Shaping a nanobody against a bacterial response regulator

A lone phenylalanine is the only aromatic residue at this site, a mostly helical surface that mixes hydrocarbon with polar and charged groups. It belongs to our target, a response regulator from Pseudomonadota, possibly just one domain of it. All structures and outcomes here are computed, and real binding may differ.

Target: MEHKLMARTTASTTVVVLDDELFNIEWLLDFLTAQGYETIPSSSASEAIEIVSEEIYRALILDLNVPMSSDLIEAAGKLGSVYKKYPGLFVARTARNAGYRDRQIIIYSVHRDVEVAQEASRLGITYILKGRPAELKSEIDAVLSFDPTTAKE

Starting nanobody: QVQLVESGGGLVQAGGSLRLSCAASERIFRIGAMGWFRQAPGKEREFVAAINLSDGSTDYADSVKGRFTISRDNNKNTISLQMNSLKPEDTAVYYCAASLVPVLWSLEGIYAHWGQGTQVTVSS

This is the structural model for those sequences.
Amino acid sequence: MEHKLMARTTASTTVVVLDDELFNIEWLLDFLTAQGYETIPSSSASEAIEIVSEEIYRALILDLNVPMSSDLIEAAGKLGSVYKKYPGLFVARTARNAGYRDRQIIIYSVHRDVEVAQEASRLGITYILKGRPAELKSEIDAVLSFDPTTAKE
Amino acid sequence: QVQLVESGGGLVQAGGSLRLSCAASERIFRIGAMGWFRQAPGKEREFVAAINLSDGSTDYADSVKGRFTISRDNNKNTISLQMNSLKPEDTAVYYCAASLVPVLWSLEGIYAHWGQGTQVTVSS
Repeated sequence: MEHKLMARTTASTTVVVLDDELFNIEWLLDFLTAQGYETIPSSSASEAIEIVSEEIYRALILDLNVPMSSDLIEAAGKLGSVYKKYPGLFVARTARNAGYRDRQIIIYSVHRDVEVAQEASRLGITYILKGRPAELKSEIDAVLSFDPTTAKE
Repeated sequence: QVQLVESGGGLVQAGGSLRLSCAASERIFRIGAMGWFRQAPGKEREFVAAINLSDGSTDYADSVKGRFTISRDNNKNTISLQMNSLKPEDTAVYYCAASLVPVLWSLEGIYAHWGQGTQVTVSS
């Protein structure tokens, strides 16, 4: 059993967004900025893993299909085939291990995949399909209204 | 933002010993894996040893098994590499590295954080 670290948010006004096609989510970046948040865009699994290791940001919004290096693909495969197939889920797993809690991690993807949904549920990760901006905005509002790291000590 | 600080390199005669140390941030040290890589002039950087900071399990390159020991000090957030029976072939710059990926620690590409390196020179 892996030990799960629970960490406090250290960059409370910053949201990380992982998507290698950022043009398709410019509305999301604008929405977050209008809410007063700084955004850190990321376009690959390697870049995102480095970013999440540096701070505990307020929230992460992760696309499933992003570039991933051959070494990370091999490592993801050791954890499970679903992580090899969906780099964004591998980033989510890595962020959970780094101490990101509860609804701080959102997967936002064009695909509904049963294995992704099962693994997201096991990890407590919110999974939202692209093409539903109202649903994502509603979920973002809910996530950002309460920082879960101020819960029990 | 610098997370890894190496120390302990130097010049030693063949058959001698050195101990390298690397200090890490508390966050990295609690859930990551840390390791040592080395690079001799004109060669690719190669894996030496790694330790899982959650459960203490270790992995070693075949070329150093039985001679090198990686260890951790949870109180000081450091890992160390005890290098015994040193050979001229061990001469290299030794790099400390850290990863949040909990598998395949011999793969250089899983490590997101690297120290600046410390020189180890083994004379004949």

Numbering runs sequentially along each chain, not by an antibody scheme. Every swap is in the nanobody and is made on the incumbent, the best design so far.

With phenylalanine in place of both Pro102 and Leu107 in CDR3, is the variant a stronger or weaker binder? Result: predicted to be far weaker. Originally, Pro102 rests against the target's Leu79, and Leu107 against its Asp71 and Glu74. The variant cannot be placed reliably, so its contacts are unknown.

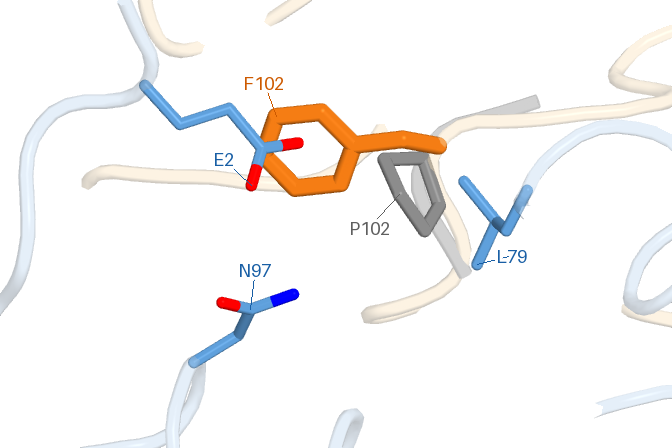
Phenylalanine in place of Pro102, overlaid on the earlier pose near Leu79, with the old side chain gray, the new one orange and target residues blue. Dashes in these pictures mark polar contacts in a single prediction; the description keeps to bonds found in a majority of the models.

Is tyrosine in place of Pro102, alone, a downgrade? Result: yes, a large predicted downgrade. Again no dependable pose emerges. Proline restricts the backbone, so both aromatic replacements may cost the loop its shape or crowd the target's Leu79.

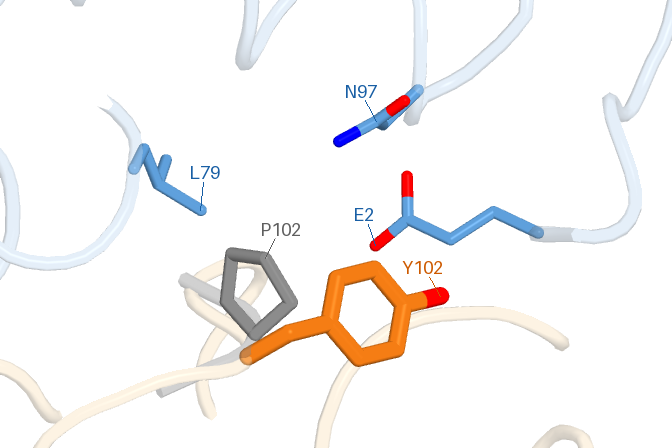
Tyrosine in place of Pro102, overlaid on the earlier pose near the target's Leu79.

Leucine in place of Val101 in CDR3: keep or toss? Result: toss; predicted binding worsens sharply. Valine touches the target's Phe90, while the leucine variant finds no convincing pose. Both are hydrophobic, but leucine branches farther from the backbone, so shape may matter.

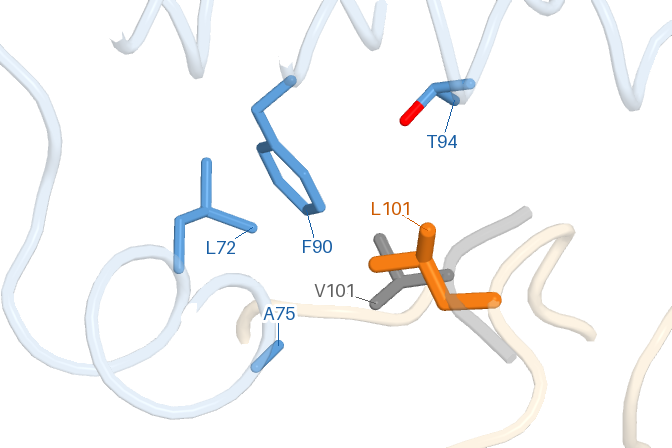
Leucine in place of Val101, by the target's Phe90 and Thr94.

Which way does affinity move with phenylalanine in place of Leu100, leucine in place of Glu108 and proline in place of Gly109, all in CDR3? Result: steeply downward, by prediction. In the incumbent, Leu100 meets the target's Ser53 and Thr94, Glu108 grazes its Asp71, and Gly109 hydrogen-bonds to that aspartate through the backbone. Proline lacks an amide hydrogen to donate, but without a trustworthy pose we cannot assign blame.

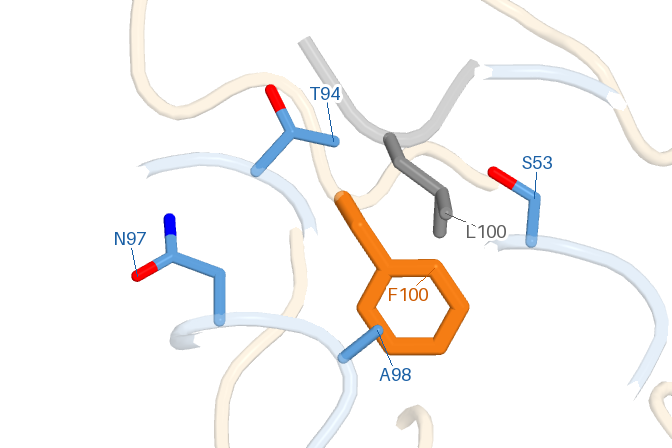
Phenylalanine in place of Leu100, by the target's Ser53 and Thr94.

Does binding improve with threonine in place of Ile31 in CDR1 and valine in place of Ala112 in CDR3? Result: yes, predicted binding improves, and this becomes the incumbent. Threonine retains the target's Leu5 and Ala98 but gives up Asn97. Valine, like alanine, touches the target's Glu50, with more hydrocarbon to offer. The nanobody's Arg27 also gains a hydrogen bond to the backbone of the target's Ala98. Neither swap can claim sole credit.

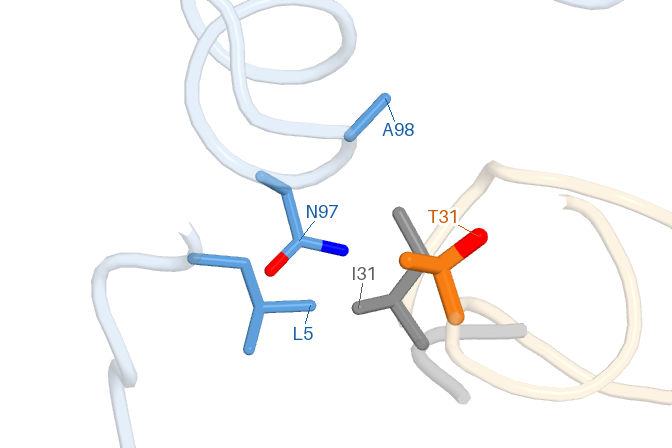
Threonine in place of Ile31, by the target's Leu5, Asn97 and Ala98.

Say we put tyrosine in place of Arg30 in CDR1, with aspartate in place of Gly109 and tyrosine in place of His113 in CDR3. Gain or loss? Result: a heavy predicted loss. Arg30 only brushes the target's Leu5, but Gly109 hydrogen-bonds to its Asp71 and His113 to its Ser53. Either bond could be at risk, though the variant's pose is too uncertain to tell.

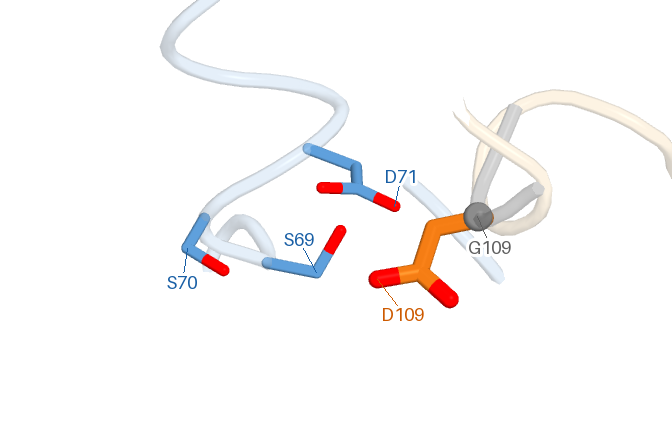
Aspartate in place of Gly109, overlaid on the earlier pose near the target's Asp71.

With methionine in place of Leu100, arginine in place of Gly109 and leucine in place of Ile110, all in CDR3, is binding stronger or weaker? Result: much weaker, as modelled. On the target, methionine trades Val52 for Thr94, and leucine holds Leu72 but loses Asp71. Arginine, despite its opposite charge, only skims Asp71, and glycine's hydrogen bond is gone. The nanobody's Val2 and Arg27 lose hydrogen bonds too.

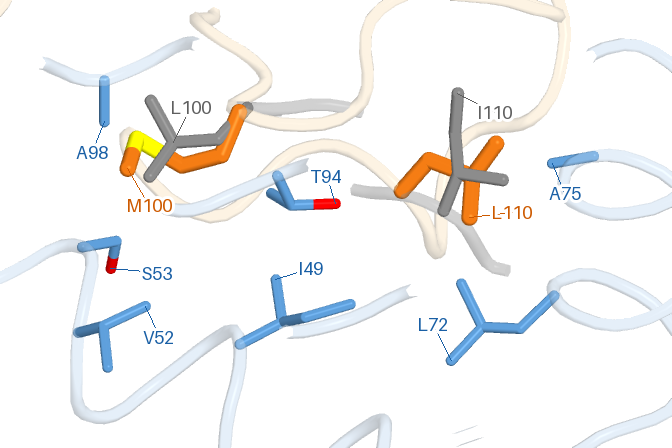
Methionine in place of Leu100 and leucine in place of Ile110, by the target's Ser53, Leu72 and Thr94.

Is the variant with leucine in place of Gly32 in CDR1 and phenylalanine in place of Leu107 a downgrade? Result: yes, a predicted downgrade. Leucine reaches the target's Asn97 where glycine has no steady partner, and phenylalanine keeps its Asp71 and Glu74. However, the nanobody's framework Val2 loses its backbone hydrogen bond to the target's Glu54. An added contact need not help overall.

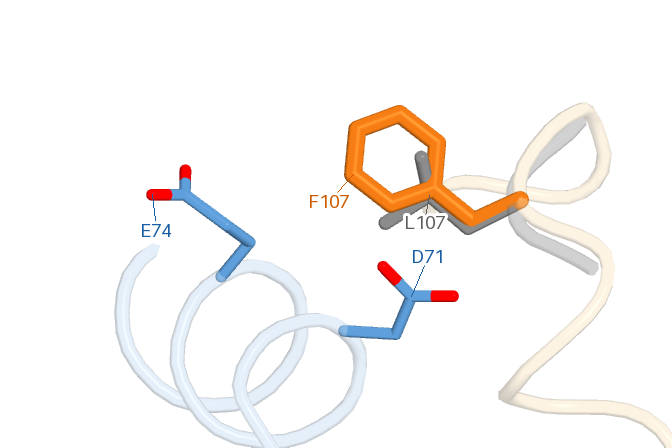
Phenylalanine in place of Leu107, by the target's Asp71 and Glu74.

Glutamate in place of Gly109: keep or toss? Result: toss; expected binding falls sharply. No credible pose remains to show glycine's hydrogen bond to the target's Asp71. Charge repulsion may contribute, but the proline and arginine variants also fare badly, alongside other swaps. A need for glycine's smallness or flexibility would fit every case.

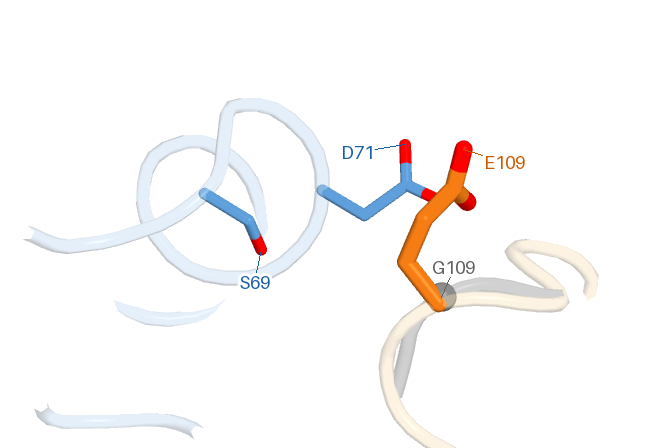
Glutamate in place of Gly109, overlaid on the earlier pose near the target's Ser69 and Asp71.

Which way does affinity move with isoleucine in place of Thr31, aspartate in place of Ser54 in CDR2 and proline in place of Glu108? Result: upward, by prediction, giving a new incumbent. The restored isoleucine meets the target's Asn97 rather than Leu5 and Ala98. Aspartate forms a salt bridge with the target's Lys4, where serine has no lasting contact. Proline still grazes the target's Asp71, without glutamate's like charge. The nanobody's Val112 gains the target's Ile49, while its Val2 and Arg27 lose hydrogen bonds. Better charge matching is a plausible but unproven explanation.

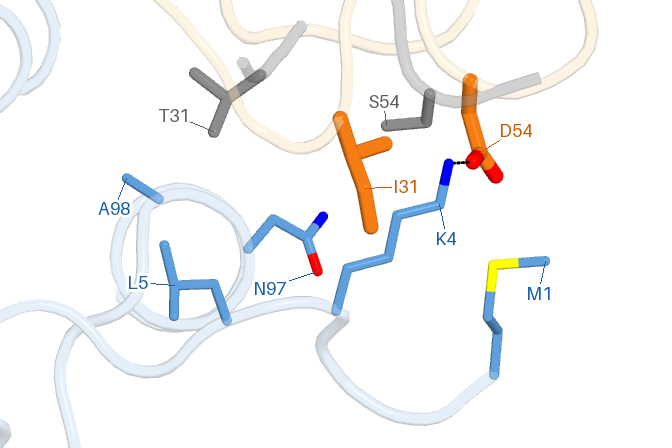
Isoleucine in place of Thr31 and aspartate in place of Ser54, by the target's Lys4, Leu5 and Asn97.

Does binding improve with aspartate in place of Leu104 and phenylalanine in place of Val112, both in CDR3? Result: no, computed binding declines. Leucine lies against the target's Glu74, Ala75 and Lys78. Aspartate makes a salt bridge with that lysine but sits close to the glutamate, which may cancel the benefit. Phenylalanine adds the target's Ser46 and Leu72 to valine's contacts, yet the pair still loses.

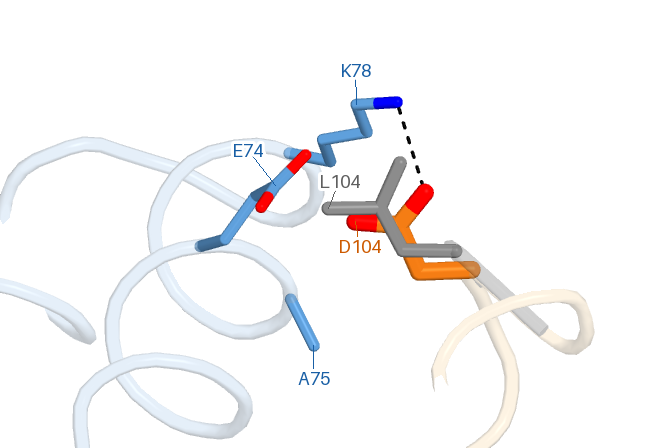
Aspartate in place of Leu104, by the target's Glu74, Ala75 and Lys78.

Say we put serine in place of Arg30, phenylalanine in place of Leu107 and tyrosine in place of Pro108. Gain or loss? Result: a large predicted loss. Arg30 and Pro108 touch the target only lightly, while Leu107 leans on its Asp71 and Glu74. Neighboring aromatic rings might disturb the loop, but the variant has no settled pose to inspect.

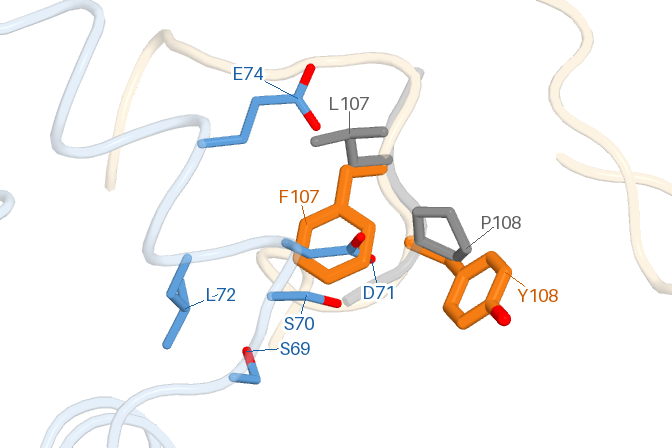
Phenylalanine in place of Leu107 and tyrosine in place of Pro108, overlaid on the earlier pose near the target's Asp71 and Glu74.

With isoleucine in place of Val101, is binding stronger or weaker? Result: predicted to be stronger, so this variant becomes the incumbent. The partner remains the target's Phe90. Unlike leucine, isoleucine preserves valine's branch next to the backbone, and its extra carbon may fill the space against the ring more snugly.

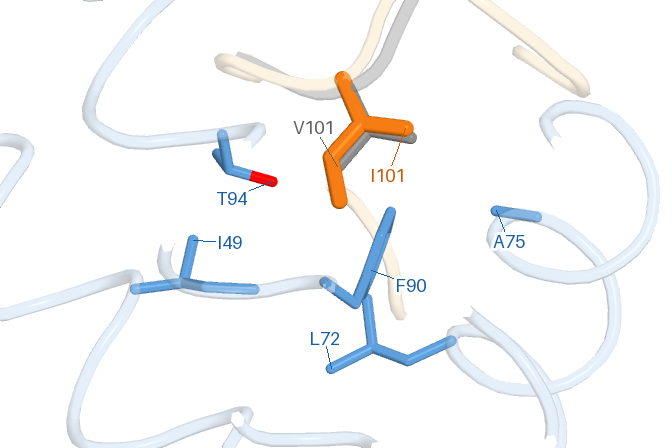
Isoleucine in place of Val101, by the target's Leu72, Ala75 and Phe90.

Is tyrosine in place of Leu107 a downgrade? Result: yes, by prediction. Tyrosine still touches the target's Asp71 and Glu74, but the nanobody's Ile110 loses the target's Leu72, and its Val112 loses the target's Ile49. A ring here may unseat nearby residues, consistent with the setbacks in every variant carrying phenylalanine at this position.

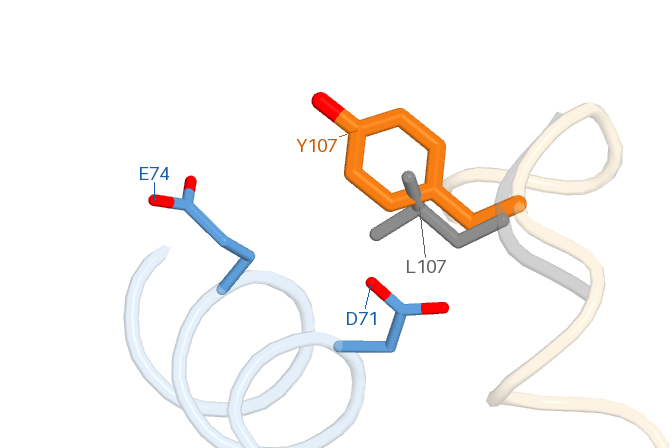
Tyrosine in place of Leu107, by the target's Asp71 and Glu74.

Tyrosine in place of Leu100, phenylalanine in place of Ile110 and histidine in place of Val112: keep or toss? Result: toss; modelled binding is far worse. The pose shifts. On the target, tyrosine leaves Ser53 and Thr94 for a backbone hydrogen bond to Asn97, phenylalanine trades Asp71 for Ala75, and histidine leaves Ile49 and Glu50 for Ser53. CDR1 gains contacts, but the nanobody's Leu104 and Leu107 both lose the target's Glu74. The rings may be too bulky for the original fit.

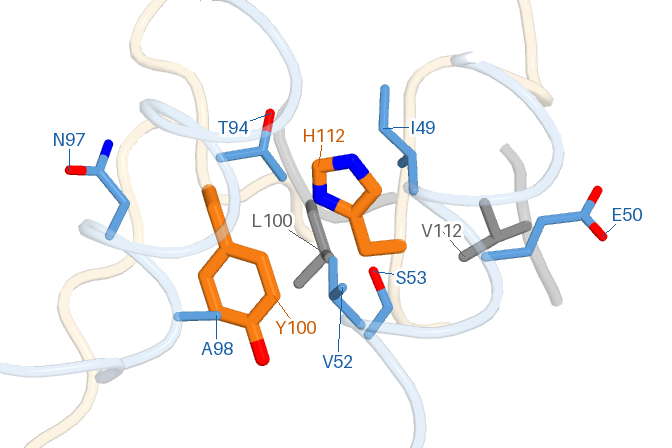
Tyrosine in place of Leu100 and histidine in place of Val112, by the target's Ile49, Ser53 and Asn97.

The best design carries Asp54, Ile101, Pro108 and Val112, with Ile31 restored. It is predicted to bind far better than the start, through a confidently modelled interface.

Final nanobody: QVQLVESGGGLVQAGGSLRLSCAASERIFRIGAMGWFRQAPGKEREFVAAINLDDGSTDYADSVKGRFTISRDNNKNTISLQMNSLKPEDTAVYYCAASLIPVLWSLPGIYVHWGQGTQVTVSS

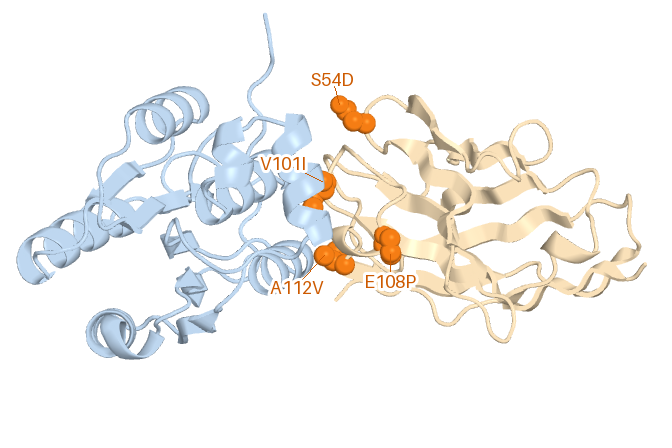
The final complex, with the target pale blue, the nanobody pale orange and side chains differing from the start as orange spheres.

What, then, does this target want? The predictions favor a CDR3 of aliphatic side chains: Ile101 against the target's Phe90, Leu100 against its Ser53, Thr94 and Ala98, and Val103 and Leu104 along its helix at Ala75 and Lys78. Leu107 and Ile110 flank the target's Asp71, and Val112 covers its Ile49 and Glu50. Hydrogen bonds run from Gly109 to the target's Asp71, His113 to its Ser53 and Val2 to its Glu54.

The predictions also favor retaining Pro102 and Gly109. Asp54 and Pro108 have support only within a group of swaps, and the Lys4 salt bridge is not among the final design's main contacts. They disfavor leucine at 101, tyrosine at 102 or 107 and glutamate at 109. More tentatively, they disfavor acid at 104 and aromatic bulk elsewhere in CDR3.